The binder covers a surface of human gamma-glutamylcyclotransferase built mostly from strands, where hydrophobic side chains lie among polar and acidic ones.

Target sequence: MANSGCKDVTGPDEESFLYFAYGSNLLTERIHLRNPSAAFFCVARLQDFKLDFGNSQGKTSQTWHGGIATIFQSPGDEVWGVVWKMNKSNLNSLDEQEGVKSGMYVVIEVKVATQEGKEITCRSYLMTNYESAPPSPQYKKIICMGAKENGLPLEYQEKLKAIEPNDYTGKVSEEIEDIIKKGETQTL

Starting nanobody (VHH): QLQLVESGGGLVQAGGSMRLSCAASRNIAYLYTGWHRQAPGKQRELVAKIFLEIIDYADSVKGRFTISRDNTKNTVYLQMNSLKVEDTAVYYCAAATRGRRFEYWGQGTQVTVSS

Here is the predicted structure of the unmutated complex.
Amino acid sequence: MANSGCKDVTGPDEESFLYFAYGSNLLTERIHLRNPSAAFFCVARLQDFKLDFGNSQGKTSQTWHGGIATIFQSPGDEVWGVVWKMNKSNLNSLDEQEGVKSGMYVVIEVKVATQEGKEITCRSYLMTNYESAPPSPQYKKIICMGAKENGLPLEYQEKLKAIEPNDYTGKVSEEIEDIIKKGETQTL
Amino acid sequence: QLQLVESGGGLVQAGGSMRLSCAASRNIAYLYTGWHRQAPGKQRELVAKIFLEIIDYADSVKGRFTISRDNTKNTVYLQMNSLKVEDTAVYYCAAATRGRRFEYWGQGTQVTVSS
């Protein structure tokens, strides 16, 4: 059958796993900063969850200066994201990047549906014990860039654009500022 | 819409055991669920909560109470052992989507521990 929305026709194997991203790792250049071997697998939908932004354990992200992405169970809602094929050798590193040991995010297993309706099982993360808080403009920008780049549904992209950011006007890391600059130039 | 219904409360002698159950009207696998209690004249306090594999207990019940849940039955349990008169309270099942504030509450079940 046609592999619409999935690039790699050979699914996960014993040497790899699938990671469902819904935040800044929607953007290829962003995920490649710390996971250079991450390979695009497909766009997928997680049913009965809703995207939110928050401060884990009452702490605002020092990287993004605003709420960072999470999901919570919400019947009738959906979250679109990118599924990345990852080497199993990177599993512990990804968990460390997500702050699993410190309890910032916890590992979950989610069943997502491809645009063709095929169900696939993915590793993903959700934030525990958080207060809702708006994302910074830079964080929102990275998410929107990733959603556009990887072809999330246009209606969902509009929902992402409609998110009201906080009023942070400072800088984030040089790496992220450079990514944003490249995206703005290409959009022009 | 989430509805929570507690059962299993009643009268028990000090040193005894009791198990509370909370039936939820829908899937709770990715919700924070737990138990609070309110003794006469006191504020409602958290007793225990569970989210995925993460469990939290009030200091006053650690080692005596065990929270668990069965996601296939959408049910949360509180096993209470070595009960003390001070455990007398109305016990409420509660659930939250984000973990900071509990949004859904049951009607409560009375637990009375007699000396």

Numbering runs sequentially along each chain, not by an antibody scheme, and CDR1, CDR2 and CDR3 are the nanobody's binding loops. Every structure and outcome here is a computed prediction rather than a laboratory measurement. Each candidate is built from and compared with the current lead, initially the starting nanobody.

## Candidate 1

Does p.Phe51Leu improve predicted binding?

Result: No, it makes it worse. In CDR2, Phe51 rests against target Leu126 and Thr128. With the smaller leucine, the nanobody cannot be placed reliably, so lost hydrophobic contact is only a possible explanation.

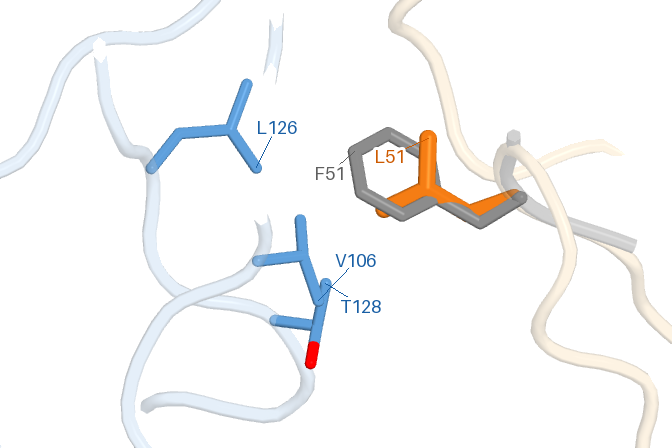
Replacement p.Phe51Leu, with the old side chain gray, the new one orange, and target Val106, Leu126 and Thr128 blue. Only one of the repeated predictions is pictured each time, with dashes for its possible hydrogen bonds; the description keeps to bonds found in a majority of the models.

## Candidate 2

Where does p.Leu52Val + p.Thr97Tyr stand against the current lead in predicted binding?

Result: Ahead. In CDR2, Leu52 only grazes target Val106 and Ile108, whereas Val52 settles against both. In CDR3, Thr97 touches target Phe72, while the larger Tyr97 reaches target Gln73 and Pro75. Binder Tyr30 gains target Leu126 and binder Leu31 gains Gln73, though binder Arg26 leaves Pro75. Either replacement may improve the fit, and both carry forward.

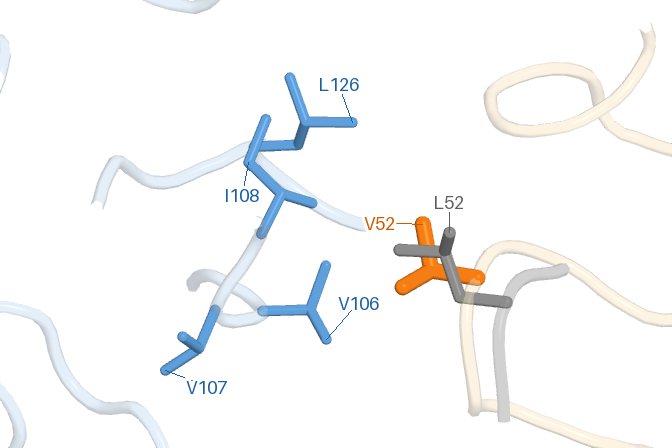
Replacement p.Leu52Val beside target Val106, Ile108 and Leu126.

## Candidate 3

Does p.Tyr30Phe + p.Leu31Met cost any predicted binding?

Result: Yes, binding is expected to weaken. In CDR1, Phe30 keeps tyrosine's hydrophobic contacts with target Phe49, Ile108 and Leu126 but loses the hydrogen bonds to target Gln73 and Glu109. Binder Met31 only brushes Gln73, where leucine sits firmly, and binder Val52 loses Ile108. A looser hold around Gln73 may explain the decline.

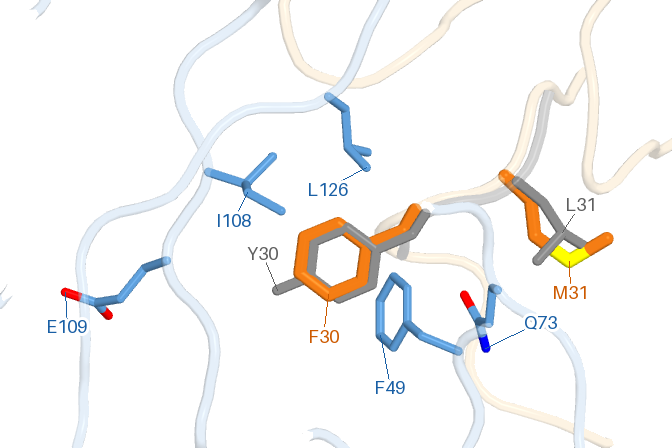
Replacements p.Tyr30Phe + p.Leu31Met near target Phe49, Gln73, Ile108 and Glu109.

## Candidate 4

In which direction does p.Leu31Phe + p.Arg98Gln shift predicted affinity?

Result: Steeply downward. In the current lead, Leu31 leans on target Gln73. Arg98, in CDR3, forms a salt bridge with target Asp52, lies against target Phe72 and hydrogen-bonds to target Ser132. The candidate has no dependable placement, and this pair alone cannot separate added bulk from lost charge.

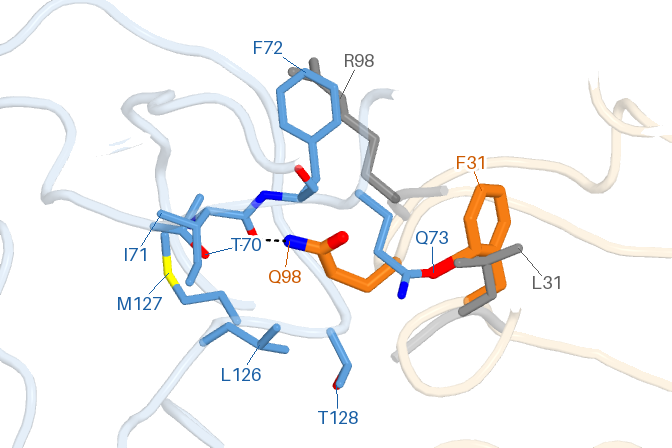
Replacements p.Leu31Phe + p.Arg98Gln near target Phe72 and Gln73, with the old binder laid onto the new pose.

## Candidate 5

Is the nanobody expected to bind better or worse after p.Arg98Gln alone?

Result: Much worse. This single change leaves the binding arrangement uncertain. Glutamine is shorter than arginine and uncharged, so it cannot form the salt bridge with target Asp52, which probably helps anchor CDR3.

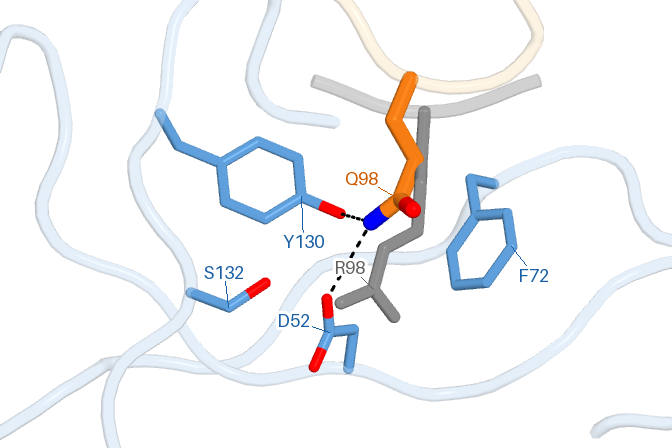
Replacement p.Arg98Gln with target Asp52, Phe72, Tyr130 and Ser132.

## Candidate 6

Is p.Tyr32Lys + p.Arg98Gln predicted to be beneficial, detrimental or neutral?

Result: Strongly detrimental. In the current lead, Tyr32 of CDR1 hydrogen-bonds to the backbone of target Asn129. No convincing complex emerges with both replacements. Losing binder Arg98 is damaging enough alone, so the lysine's effect remains unknown.

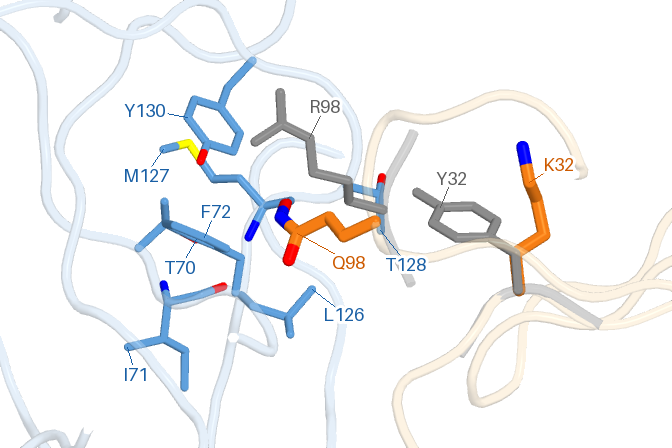
Replacements p.Tyr32Lys + p.Arg98Gln near target Phe72, Thr128 and Tyr130, with the old binder laid onto the new pose.

## Candidate 7

Does p.Ile55Thr + p.Arg98Gln improve predicted binding?

Result: No, it makes it far worse. Ile55, in CDR2, has no lasting target contact to lose. The candidate's position on the target is again uncertain, most plausibly because binder Arg98 is missing.

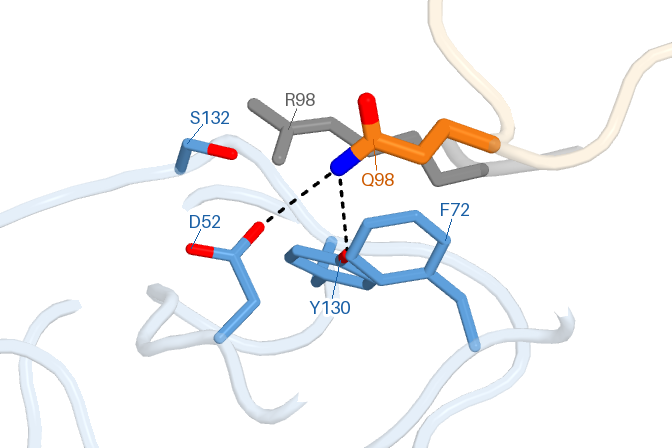
Replacement p.Arg98Gln beside target Asp52, Phe72 and Ser132.

## Candidate 8

Where does p.Ile54Val stand against the current lead in predicted binding?

Result: About level. In CDR2, Ile54 skims target Val106 and Thr128, while the shorter valine makes no consistent contact. Binder Asn27 gains some contact with target Gln73. Trimming a marginal contact seems to matter little, and the current lead stays.

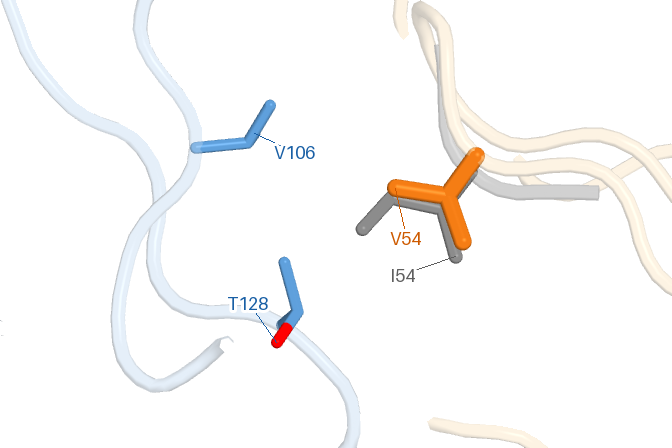
Replacement p.Ile54Val near target Val106 and Thr128.

## Candidate 9

Does p.Tyr30Leu + p.Arg98Gln cost any predicted binding?

Result: Yes, a great deal. Leucine lacks the ring that binder Tyr30 sets against target Phe49 and Ile108, and the hydroxyl that reaches the backbone of target Glu109. With binder Arg98 also gone and no trustworthy complex to inspect, leucine's share cannot be judged.

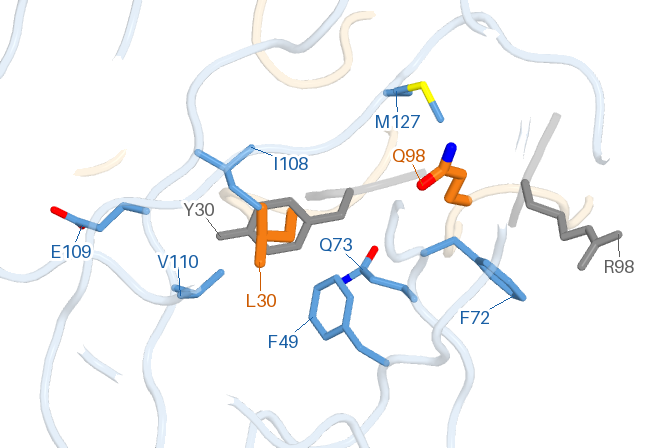
Replacements p.Tyr30Leu + p.Arg98Gln with target Phe49, Phe72, Gln73 and Ile108.

## Candidate 10

In which direction does p.Tyr30Phe shift predicted affinity?

Result: Neither; it is likely about unchanged. Binder Phe30 still meets target Phe49, Gln73 and Ile108, and its backbone still bonds to Gln73. It gives up target Glu109 and Leu126, while binder Phe51 loses target Thr128. The hydroxyl appears dispensable, suggesting that Candidate 3 suffers from its methionine or from the combination. The current lead keeps tyrosine.

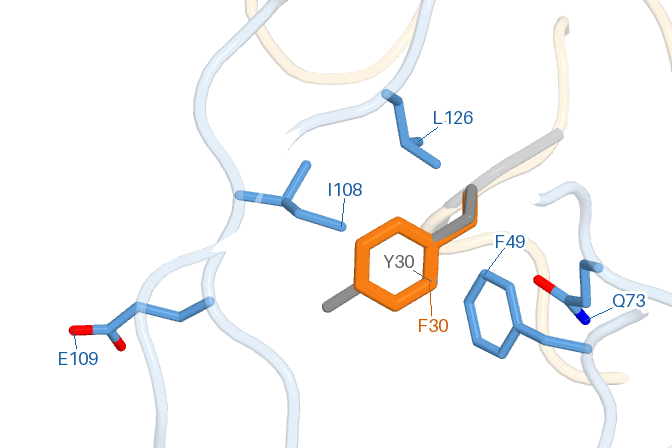
Replacement p.Tyr30Phe among target Phe49, Gln73, Ile108 and Glu109.

## Candidate 11

Is the nanobody expected to bind better or worse after p.Asn27His + p.Tyr30Val?

Result: Much worse. In the current lead, both CDR1 residues bond to target Gln73 through their backbones. The candidate finds no reliable placement. Valine may be too small to cover target Phe49 and Ile108 as a ring does, but histidine could also disturb the loop.

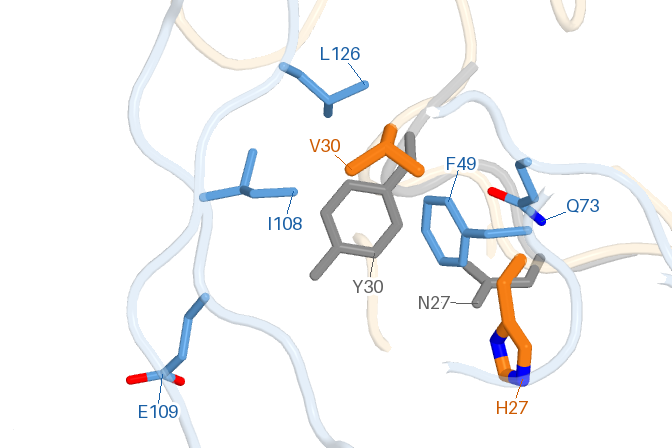
Replacements p.Asn27His + p.Tyr30Val near target Phe49, Gln73 and Ile108.

## Candidate 12

Is p.Phe51Leu + p.Ile54Val predicted to be beneficial, detrimental or neutral?

Result: Beneficial. Binder Leu51 retains phenylalanine's contacts with target Leu126 and Thr128, and binder Val54 sits against target Val106, which isoleucine only skims. Binder Lys49 and the Gly99 backbone gain hydrogen bonds to target Asn129 and Tyr130, respectively. Binder Tyr30 loses target Leu126, and binder Tyr97 loses target Pro75.

Both replacements carry forward, although leucine alone hurts the starting design and valine alone is neutral. Their value apparently depends on their neighbors: leucine may suit CDR2 only alongside Val54, the Candidate 2 replacements, or both.

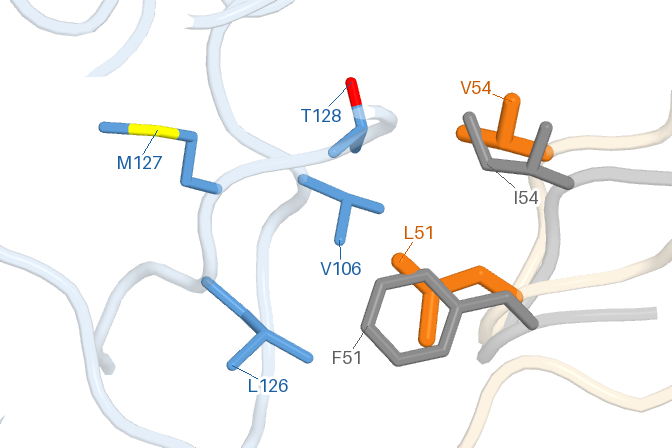
Replacements p.Phe51Leu + p.Ile54Val beside target Val106, Leu126 and Thr128.

## Candidate 13

Does p.Tyr32Leu improve predicted binding?

Result: Yes. Binder Tyr32 touches target Thr128 and Asn129 and bonds to the latter's backbone, whereas leucine has no persistent target contact. The contacts do not explain the gain. Leu32 joins the current lead.

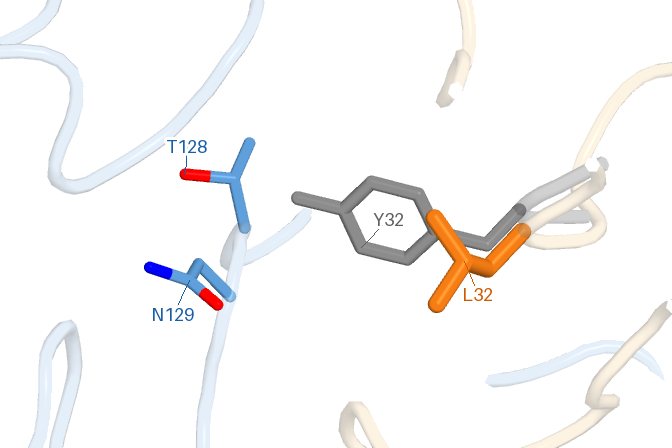
Replacement p.Tyr32Leu near target Thr128 and Asn129.

## Candidate 14

Where does p.Tyr30Phe now stand against the current lead in predicted binding?

Result: Roughly level. Removing the hydroxyl breaks the bond to target Glu109, and the ring no longer lies against target Gln73. Contacts with target Phe49 and Ile108 and the backbone bond to Gln73 survive, and seem sufficient. Tyrosine stays.

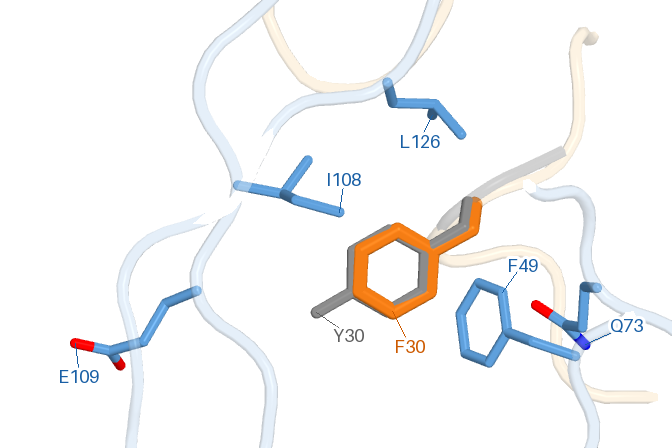
Replacement p.Tyr30Phe with target Phe49, Gln73, Ile108 and Glu109.

## Candidate 15

Does p.Ile28Gln cost any predicted binding?

Result: Yes, binding is expected to weaken. In CDR1, Ile28 only brushes target Gln73, and glutamine makes no stable contact. Binder Asn27 also loses its backbone bond to Gln73, and binder Leu31 its contact there. The hydrophobic isoleucine may therefore help by holding the loop in shape, and it stays.

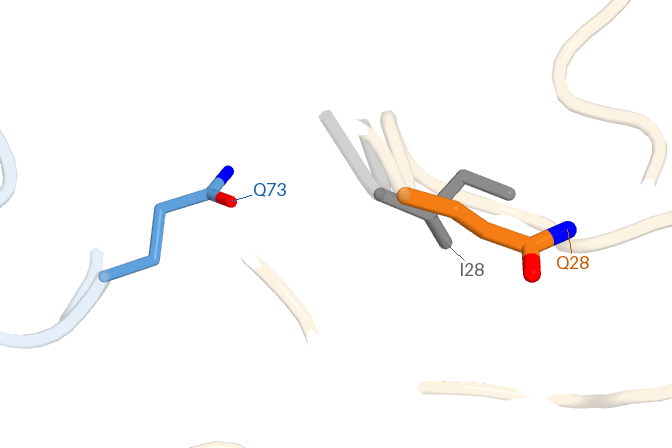
Replacement p.Ile28Gln near target Gln73.

## Candidate 16

In which direction does p.Tyr30Phe + p.Arg98Gln shift predicted affinity?

Result: Sharply downward. Binder Phe30 keeps tyrosine's contacts except the bond to target Glu109. Binder Gln98 still touches target Phe72 but loses target Asp52 and Ser132. Binder Leu51, Val52 and Tyr97 each lose a contact too, and new links from binder Arg100 to target Ser132 and binder Tyr97 to target Pro75 do not compensate. Since p.Tyr30Phe alone is neutral, the missing arginine is the likely cause.

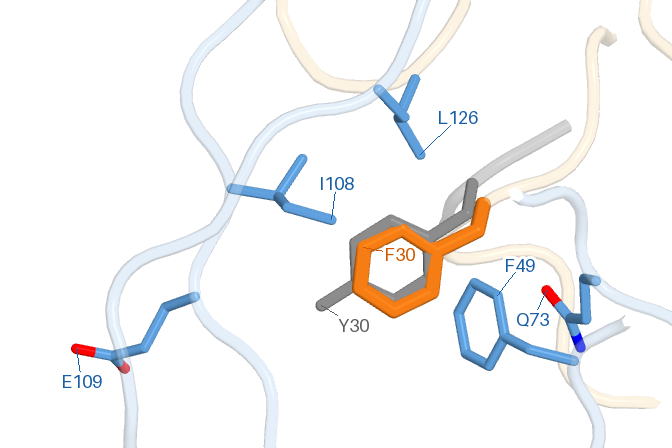
Replacement p.Tyr30Phe beside target Phe49, Gln73 and Ile108.

## What does this target want from a binder?

The best design is Candidate 13, carrying p.Tyr32Leu + p.Phe51Leu + p.Leu52Val + p.Ile54Val + p.Thr97Tyr. It is predicted to bind far better than the starting nanobody, with moderate confidence in the modelled interface.

Final sequence: QLQLVESGGGLVQAGGSMRLSCAASRNIAYLLTGWHRQAPGKQRELVAKILVEVIDYADSVKGRFTISRDNTKNTVYLQMNSLKVEDTAVYYCAAAYRGRRFEYWGQGTQVTVSS

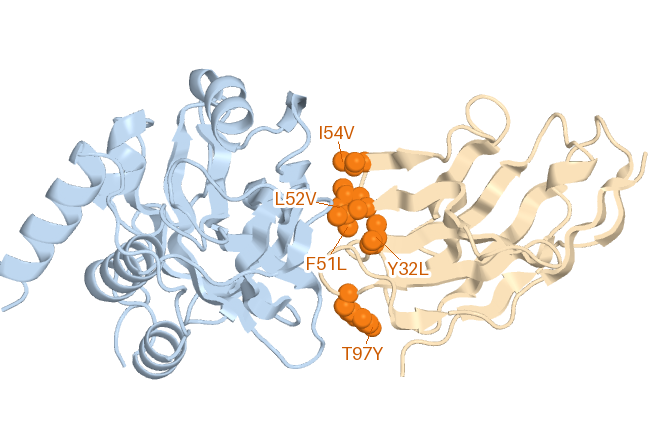
The whole final complex, with the target pale blue, the binder pale orange and side chains that differ from the start as orange spheres.

In CDR3, the predictions favor a long, positive side chain at position 98, where arginine pairs with target Asp52. Binder Arg100 and Arg101 also form salt bridges, both with target Glu131, though neither is tested by replacement. Binder Tyr97 rests on target Gln73, but its benefit is never separated from that of binder Val52.

In CDR1, they favor an aromatic ring at position 30, tyrosine or phenylalanine, against target Phe49 and Ile108. Binder Ile28 and Leu31 appear to support the loop's hold on target Gln73, and leucine is preferred to tyrosine at binder position 32. In CDR2, they favor the compact hydrophobic set of Leu51, Val52 and Val54, taken together, over target Val106, Ile108, Leu126 and Thr128.

The predictions argue most consistently against glutamine at binder position 98. They also disfavor glutamine at 28, the pairs p.Asn27His + p.Tyr30Val and p.Tyr30Phe + p.Leu31Met, and leucine at 51 in the otherwise unchanged starting nanobody.